A helix studded with acidic side chains poses an awkward chemical problem: its charges are comfortable in water, and a binder that covers them must make up for the water it displaces. This site, on a bacterial DUF4242 domain-containing protein, mixes such charges with an arginine, several nonpolar residues and a tryptophan on a nearby strand. The binder is a nanobody.

Target sequence: MSHVVVERSFPTPQSDAELSVVEDRLAPCSELYGVVWKRSVVSVDRRHMICEYDAPDAETVRKVQREAGATFDHIWSGEVIES

Starting nanobody: EVQLLESGGGLVQPGGSLRLSCAASGFTFSSYRMSWVRQAPGKGPEWVSGISVRGFYTYYADSVQGRFTISRDNSKNTLYLQMNSLRAEDTAVYYCARTRPELDSSGRVTIDILSRGQGTLVTVSS

Co-folded model of the target and the binder:
Amino acid sequence: MSHVVVERSFPTPQSDAELSVVEDRLAPCSELYGVVWKRSVVSVDRRHMICEYDAPDAETVRKVQREAGATFDHIWSGEVIES
Amino acid sequence: EVQLLESGGGLVQPGGSLRLSCAASGFTFSSYRMSWVRQAPGKGPEWVSGISVRGFYTYYADSVQGRFTISRDNSKNTLYLQMNSLRAEDTAVYYCARTRPELDSSGRVTIDILSRGQGTLVTVSS
């Protein structure tokens, strides 16, 4: 399992309802491919978002995003460094 | 196989309360948005309430806002509807539904029902 990061941008600020649609569309497809959501950070202006997953690899996460119809700017693998 | 089993319906007086439960099996409950839909005698189905996959966001039809509370327990594969301040017009068969949000051509969110249970009857009558 790898830690995978997805960066997203939106042309307009996103409401909680709009963000929940993204989450709810991704969830069934993520489950099918073994992609586990860990956390998300949305910017204060609600136009930028980082989502973090445990997944087999970044390509698997990319496949899930495409199949769920979700948009993304960048997807990459990394290591978690915490305090 | 997908199974949704509603319970908790019954006869109650106006102003009373009921709590509906829906036991889910045959799918990963925690991966799906869930809803309650009701159908009154002689009428078409009416969406009542919905809850996001993780349970952080809840949605209600205007007719029930402030009186009904949807919740879920993903560890028990169970969906709930707490119905307070019941009125005669709340009389209906209530269905638990597994749903998926859709975007229409105008970018609005609509609800696609993937499966639903057999329903539980709620009768509000003096």
């Amino acid at each position: 399992m790898s830690h995978v990061v997805v960066e997203r941008s939106f042309p307009t600020p996103q409401s909680d309802a709009e963000l929940s649609v993204v989450e709810d569309r991704l969830a069934p497809c993520s489950e099918l491919y073994g992609v586990v959501w860990k956390r998300s950070v949305v910017s204060v202006d609600r136009r930028h978002m980082i989502c973090e997953y445990d997944a087999p690899d970044a390509e698997t996460v990319r496949k899930v995003q495409r199949e769920a119809g979700a948009t993304f700017d960048h997807i990459w693998s990394g290591e978690v460094i915490e305090s | 196989e997908v199974q949704l089993l509603e319970s908790g319906g019954g006869l109650v007086q106006p102003g009373g309360s009921l709590r509906l439960s829906c036991a889910a099996s045959g799918f990963t409950f925690s991966s799906y948005r869930m809803s309650w839909v009701r159908q009154a005698p002689g009428k078409g189905p009416e969406w009542v309430s919905g809850i996001s996959v993780r349970g952080f966001y809840t949605y209600y039809a205007d007719s029930v806002q402030g009186r009904f509370t949807i919740s879920r327990d993903n560890s028990k594969n169970t969906l709930y509807l707490q119905m307070n301040s019941l009125r005669a017009e709340d009389t209906a068969v209530y269905y638990c539904a597994r749903t998926r949000p859709e975007l229409d051509s105008s970018g609005r969110v609509t609800i696609d029902i993937l499966s639903r249970g057999q329903g539980t009857l709620v009768t509000v009558s003096s």

All structures and binding effects described here are predicted by computation, not measured in a laboratory. Residues are numbered sequentially along each chain, not by an antibody convention.

Round 1 makes the replacements R33K and V109Y in the starting design. Arg33, in CDR1, forms a salt bridge with target Asp24, and Val109, in CDR3, rests on target Val21. The variant is a poorer predicted binder, with no reliable placement on the target. Lysine keeps the charge, so arginine's shape may matter, or tyrosine may be too bulky.

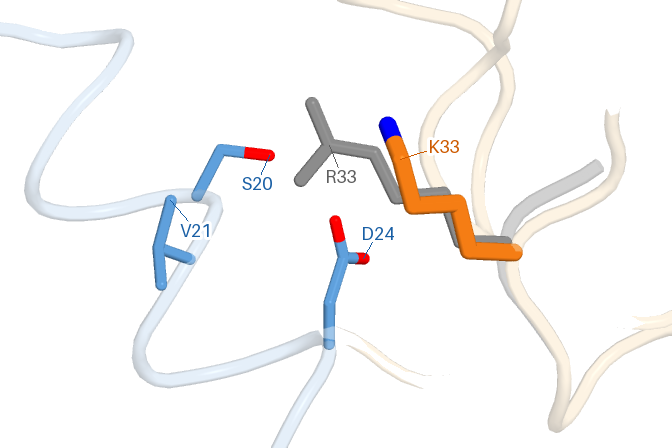
R33K near target Ser20, Val21 and Asp24, with the old side chain gray, the new one orange and target residues blue. Only one of the repeated predictions is pictured each time, with dashes for its possible hydrogen bonds; the description keeps to bonds found in a majority of the models.

Round 2 tries T28N and V53Y. Thr28 of CDR1 hydrogen-bonds to target Glu31, while Val53 of CDR2 lies against target Asp24 and Ala27, with a backbone hydrogen bond to the former. Predicted binding is poorer, and the complex is uncertain. An aromatic ring may not fit where valine meets the helix.

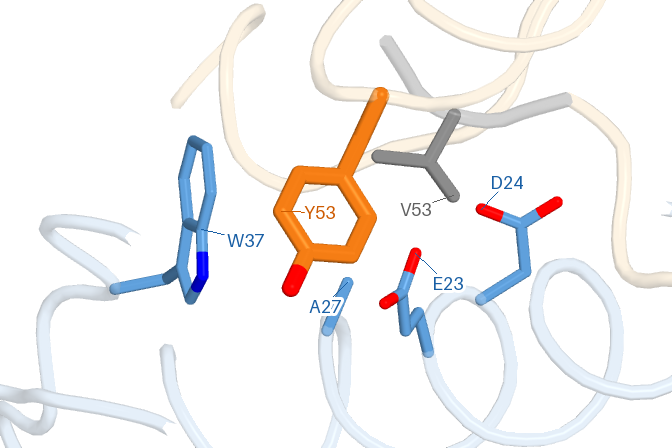
V53Y beside target Glu23, Asp24, Ala27 and Trp37.

Round 3 combines R33L with Y59I, replacing the arginine paired with target Asp24 and a CDR2 tyrosine that touches target Ala17 and hydrogen-bonds to Ser20. The result is a poorer predicted binder. No dependable structure emerges, but neither new side chain could supply those polar interactions.

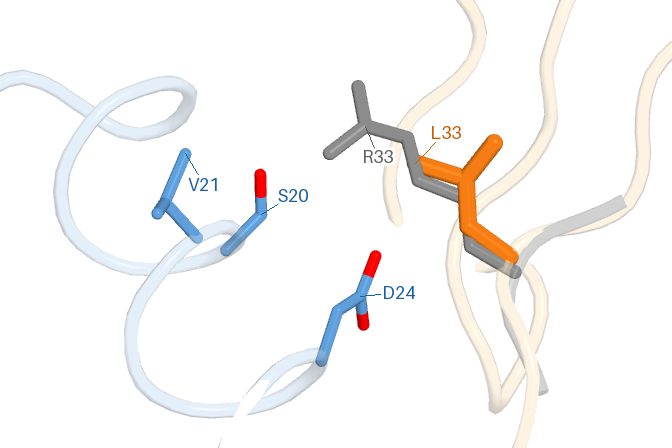
R33L laid onto the earlier pose, near target Ser20, Val21 and Asp24.

Round 4 introduces Y57H and P101L. Tyr57 of CDR2 covers target Asp16 and Ser20, and Pro101 of CDR3 sits against target Val21, Asp24 and Arg25. This is a far better predicted binder and becomes the best design so far.

Leu101 meets target Val21 and makes a backbone hydrogen bond with Asp24, while His57 has no lasting contact. Elsewhere, Arg33 gains a hydrogen bond to target Ser20, Val53 reaches target Glu23 and binder Phe56 reaches target Trp37, although Val53 and Tyr59 lose their hydrogen bonds. Unlike proline, leucine offers a backbone NH and a flexible nonpolar side chain. That plausibly helps, but the two replacements are not tested separately.

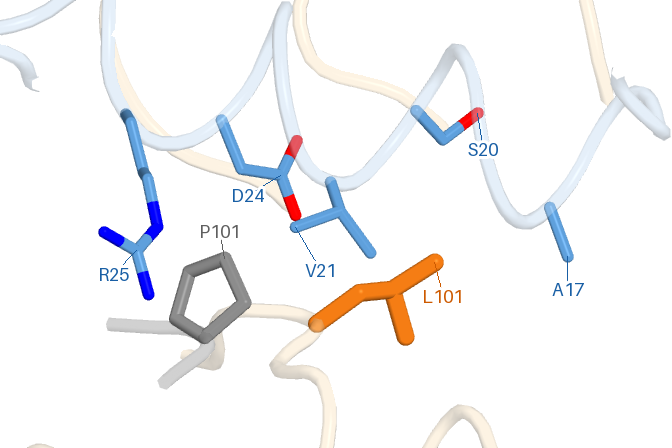
P101L among target Ala17, Ser20, Val21, Asp24 and Arg25.

Round 5 changes CDR2 with R54H and G55S. Arg54 forms a salt bridge with target Glu23 and leans on Trp37, whereas Gly55 has no steady partner. The variant is a better predicted binder, so both replacements carry forward. His54 keeps the tryptophan contact without the salt bridge, and Ser55 stays free of the target. A compact ring may suit this spot, or serine may steady the loop.

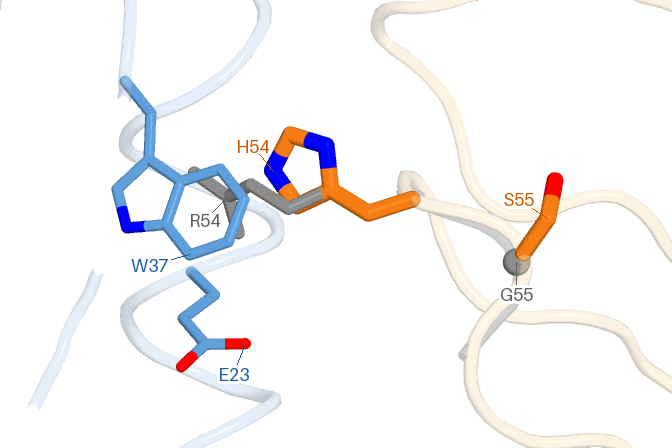
R54H and G55S near target Glu23 and Trp37.

Round 6 pairs V53Y with R100E. Val53 touches target Asp24 and Ala27, and Arg100 of CDR3 also lies against Asp24. The pair gives a far poorer predicted binder that cannot be placed with confidence. Repulsion between glutamate and the target's aspartate may add to crowding by the tyrosine.

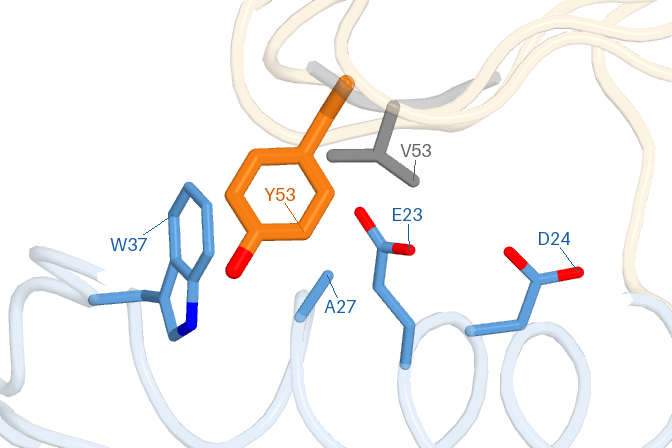
V53Y with target Glu23, Asp24, Ala27 and Trp37 around it.

Round 7 tests H54D and L101D, at the histidine on target Trp37 and the leucine on target Val21 and Asp24. Predicted binding is far poorer, with no trustworthy arrangement of the chains. Both replacements trade packing surface for negative charge beside an acidic helix, a likely double cost.

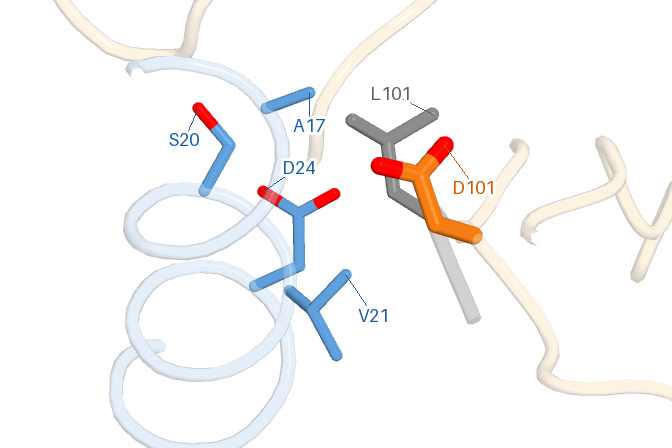
L101D laid onto the earlier pose, beside target Ala17, Ser20, Val21 and Asp24.

Round 8 brings Y32I and L101H. Tyr32 of CDR1 rests on target Pro28, and Leu101 on target Val21. This variant is a poorer predicted binder. His101 keeps leucine's contacts and adds a hydrogen bond to target Ser20, but Ile32 loses the proline and binder Ser31 leaves target Ala27. The new polar contacts, here and elsewhere, may not repay the lost CDR1 packing.

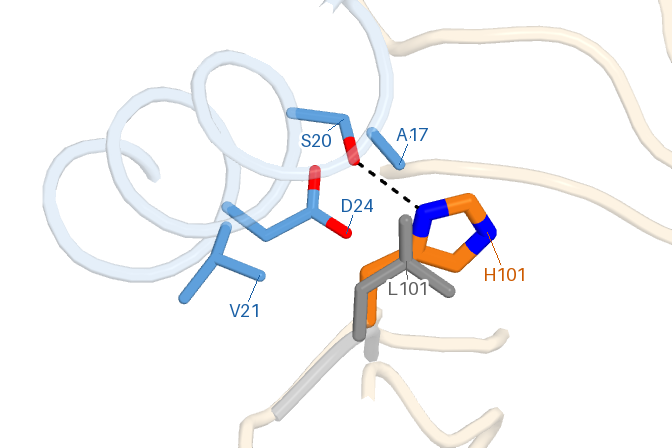
L101H next to target Ala17, Ser20, Val21 and Asp24.

In round 9, S31Q and R100L replace the serine on target Ala27 and the arginine on target Asp24. A far poorer predicted binder results, and its position is unresolved. Glutamine may need too much room, while leucine removes a positive charge from an acidic neighborhood.

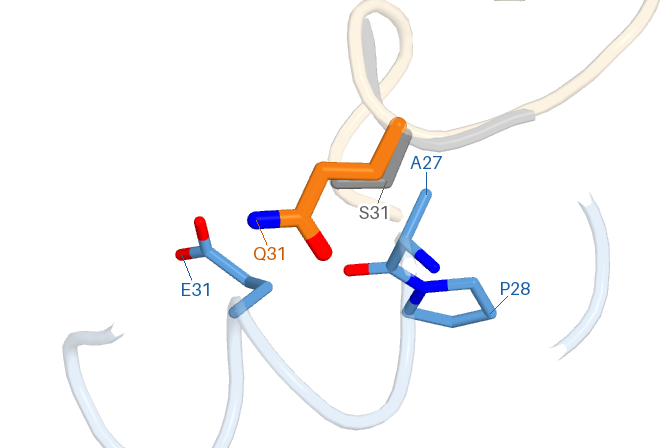
S31Q laid onto the earlier pose, near target Ala27, Pro28 and Glu31.

Round 10 makes R100W and V109W. Arg100 contacts target Asp24, and Val109 now nestles among target Ala17, Glu18 and Val21. The design is a far poorer predicted binder, with no credible model of the complex. The large indole rings may simply not fit between CDR3 and the helix.

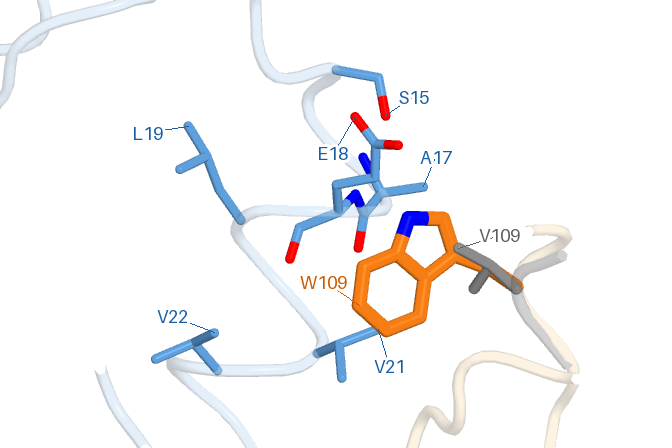
V109W laid onto the earlier pose, with target residues including Ala17, Glu18 and Val21.

Round 11 tries E102D and V109T. Glu102 of CDR3 forms a salt bridge with target Arg25, and Val109 touches target Ala17, Glu18 and Val21. Predicted binding is about the same, and neither replacement is kept. Asp102 preserves the bridge, while Thr109 retains only the alanine contact. Conserving charge at one position and size at the other seems to be tolerated.

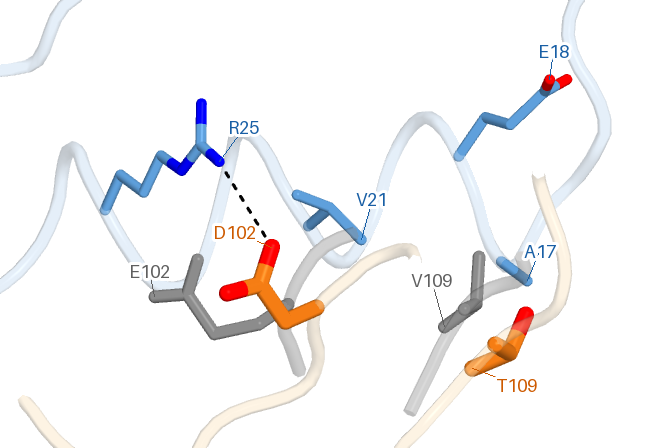
V109T and E102D opposite target Ala17, Glu18, Val21 and Arg25.

Round 12 combines S31L and L103Q. Ser31 sits on target Ala27, and Leu103 of CDR3 on target Val21. The combination is a poorer predicted binder. Gln103 still touches the valine and Leu31 spans target Ala27 and Glu31, but binder Val53 and Thr28 lose their respective contacts with those residues. The larger Leu31 may be displacing its neighbors.

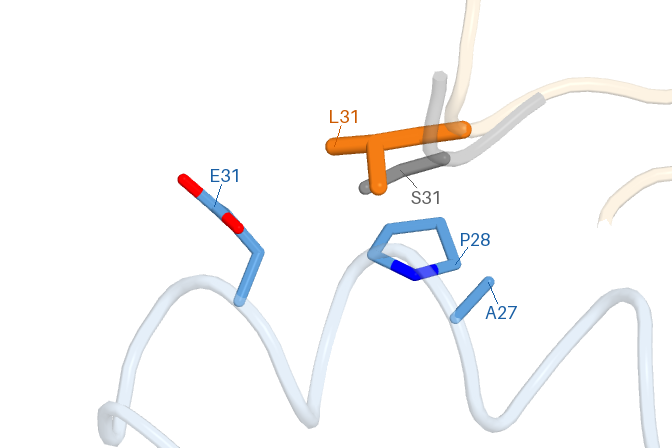
S31L beside target Ala27, Pro28 and Glu31.

Round 13 applies S31D and V53L to residues that share target Ala27, with Val53 also touching Asp24. This is a far poorer predicted binder, and its contacts cannot be read reliably. Aspartate near target Glu31 may be repelled, and leucine may overfill the valine's space.

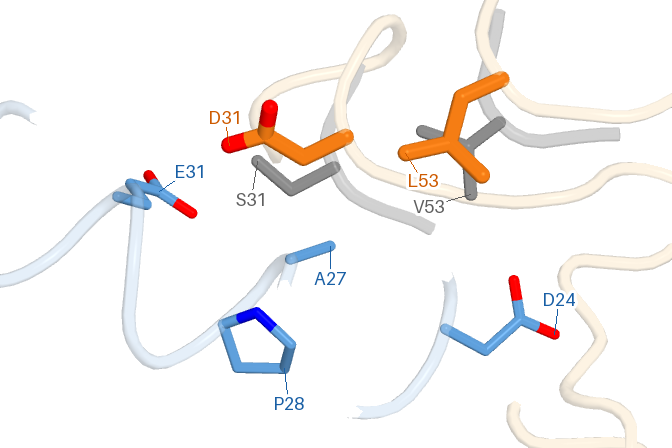
S31D and V53L near target Asp24, Ala27, Pro28 and Glu31.

Round 14 tests S31G and R33T, at the serine on target Ala27 and the arginine bridging to target Asp24. Predicted binding is far poorer, and the nanobody shifts. Gly31 only grazes the alanine, Thr33 hydrogen-bonds to the aspartate, and Tyr32 leaves target Pro28, while Phe56 picks up target Leu19, Glu23 and Met49. The original CDR1 side chains may help hold the binder in register.

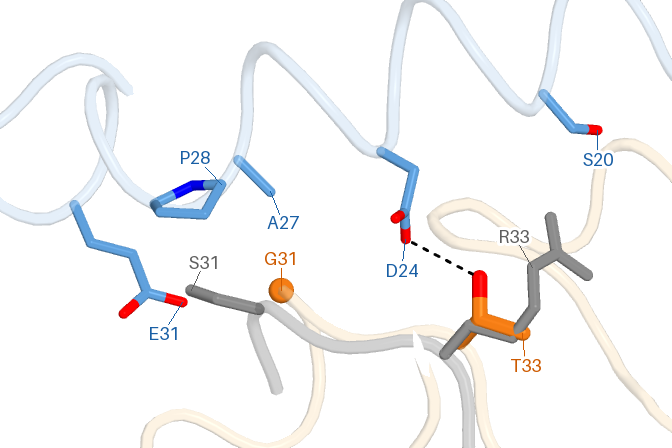
R33T and S31G with target Ser20, Asp24, Ala27, Pro28 and Glu31.

Round 15 reverses charges with R33E and D112R. Arg33 pairs with target Asp24, while Asp112 of CDR3 has no regular target contact. The variant is a far poorer predicted binder with no settled placement. Net charge is unchanged, which suggests that location matters: Glu33 would face another carboxylate.

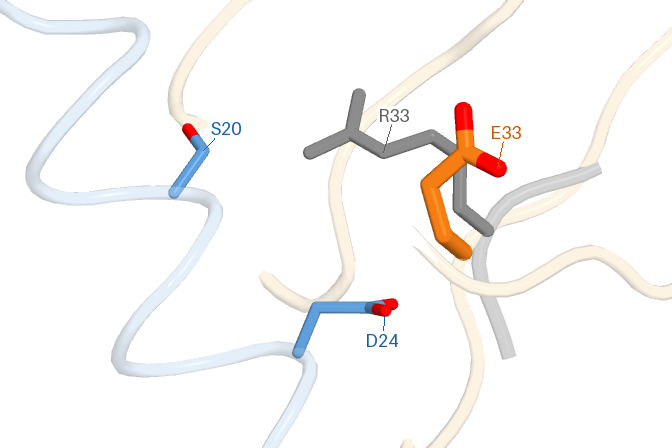
R33E near target Ser20 and Asp24.

Round 16 makes H57Y and T58I, at CDR2 residues that both lack steady contact with the target. The result is a better predicted binder and is now the best design so far.

The restored Tyr57 covers target Asp16, Ala17 and Ser20, while Ile58 stays off the interface. Val53 and His54 gain backbone hydrogen bonds with target Glu23, and Phe56 reaches target Asp16. Arg33 loses its contact with target Asp24, so that salt bridge appears dispensable here. CDR2 seems better seated, through tyrosine's broader ring, an indirect effect of isoleucine, or both.

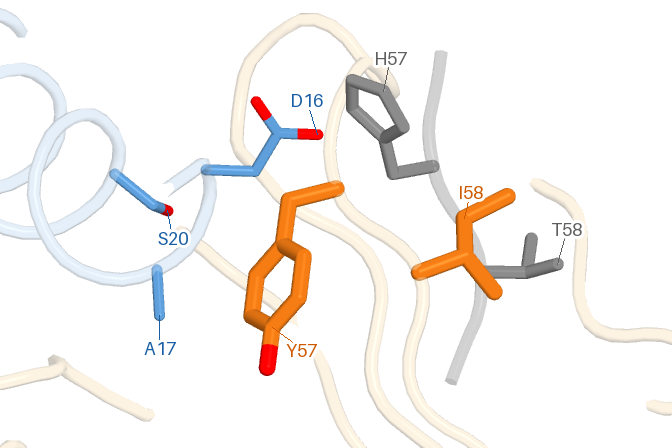
H57Y and T58I beside target Asp16, Ala17 and Ser20.

Round 17 introduces S31R and L103G, where serine meets target Ala27 and leucine meets target Val21. They yield a far poorer predicted binder. Arg31 lies against target Glu31 instead, and Gly103 hardly reaches the valine. Lost nonpolar packing and a looser CDR3 may outweigh Arg33's renewed bonds to target Ser20 and Asp24.

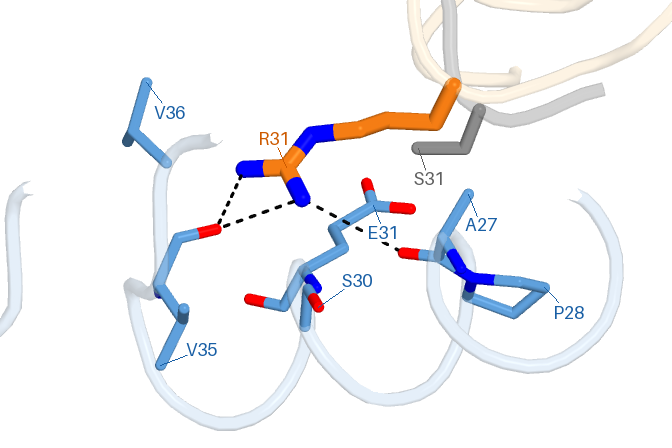
S31R among target residues including Ala27, Pro28 and Glu31.

Round 18 tries S52H and F56S in CDR2. Ser52 only brushes target Ser20 and Glu23, whereas Phe56 spreads over target Asp16, Leu19, Ser20 and Glu23. Predicted binding is far poorer. His52 hydrogen-bonds to target Glu23 and Arg33 regains its salt bridge, but Ser56 makes scant contact, Val53 loses target Glu23 and Ser31 loses target Ala27. The polar gains probably cannot replace the ring's broad coverage.

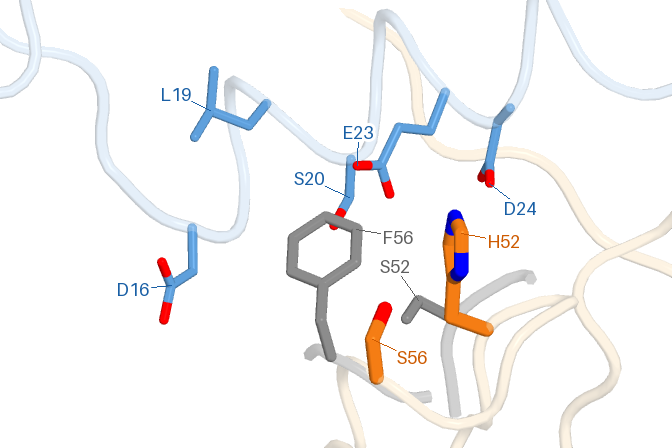
F56S and S52H near target Asp16, Leu19, Ser20, Glu23 and Asp24.

Round 19 pairs Y57H with L101D. Tyr57 lies over target Asp16, Ala17 and Ser20, and Leu101 engages target Val21 and Asp24. The variant is a far poorer predicted binder whose orientation is uncertain. Because His57 appears in earlier improved designs, suspicion falls mainly on Asp101, which puts a negative charge in place of a nonpolar contact.

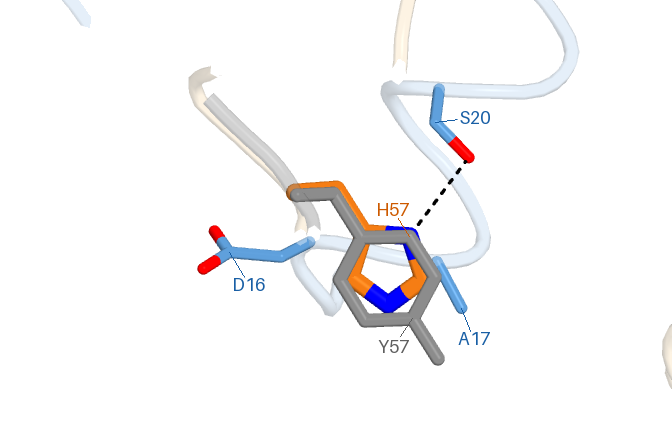
Y57H next to target Asp16, Ala17 and Ser20.

The best design overall comes from round 16. It carries R54H, G55S, T58I and P101L, has a confidently modelled interface, and is a far better predicted binder than the start.

Final nanobody: EVQLLESGGGLVQPGGSLRLSCAASGFTFSSYRMSWVRQAPGKGPEWVSGISVHSFYIYYADSVQGRFTISRDNSKNTLYLQMNSLRAEDTAVYYCARTRLELDSSGRVTIDILSRGQGTLVTVSS

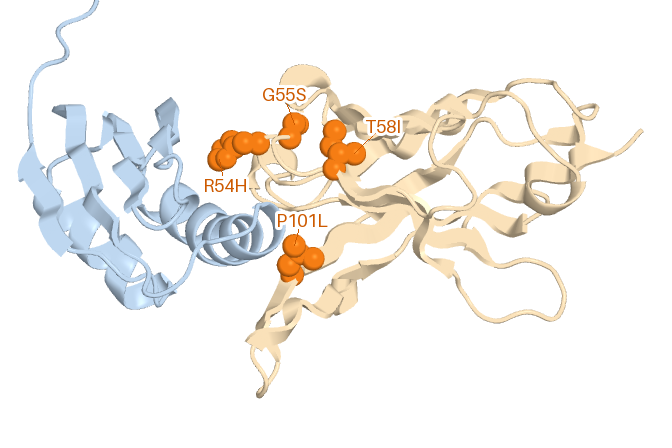
The whole final complex, with the target pale blue, the binder pale orange and side chains that differ from the start as orange spheres.

Against this target, the predictions favor close packing along the helix, supported by backbone hydrogen bonds to target Glu23 and Asp24. In CDR2 they favor rings: Phe56 and Tyr57 over the target's Asp16 to Ser20 stretch, and His54 against target Trp37. In CDR3 they favor aliphatic Leu101, Leu103 and a valine-sized residue at 109 around target Val21, with Arg100 beside target Asp24. Small Ser31 and Val53 suit target Ala27, while Tyr32 covers target Pro28 and Thr28 meets target Glu31. Binder Arg33 is worth keeping, since every variant that replaces it fares worse, even though its salt bridge is absent from the final model.

Because the replacements come in pairs, these preferences remain inferences. The predictions disfavor new acidic side chains facing the helix, extra bulk at binder positions 31, 53 and 109, and stripping the nonpolar side chains from positions 56 and 103, even when new polar contacts appear in exchange.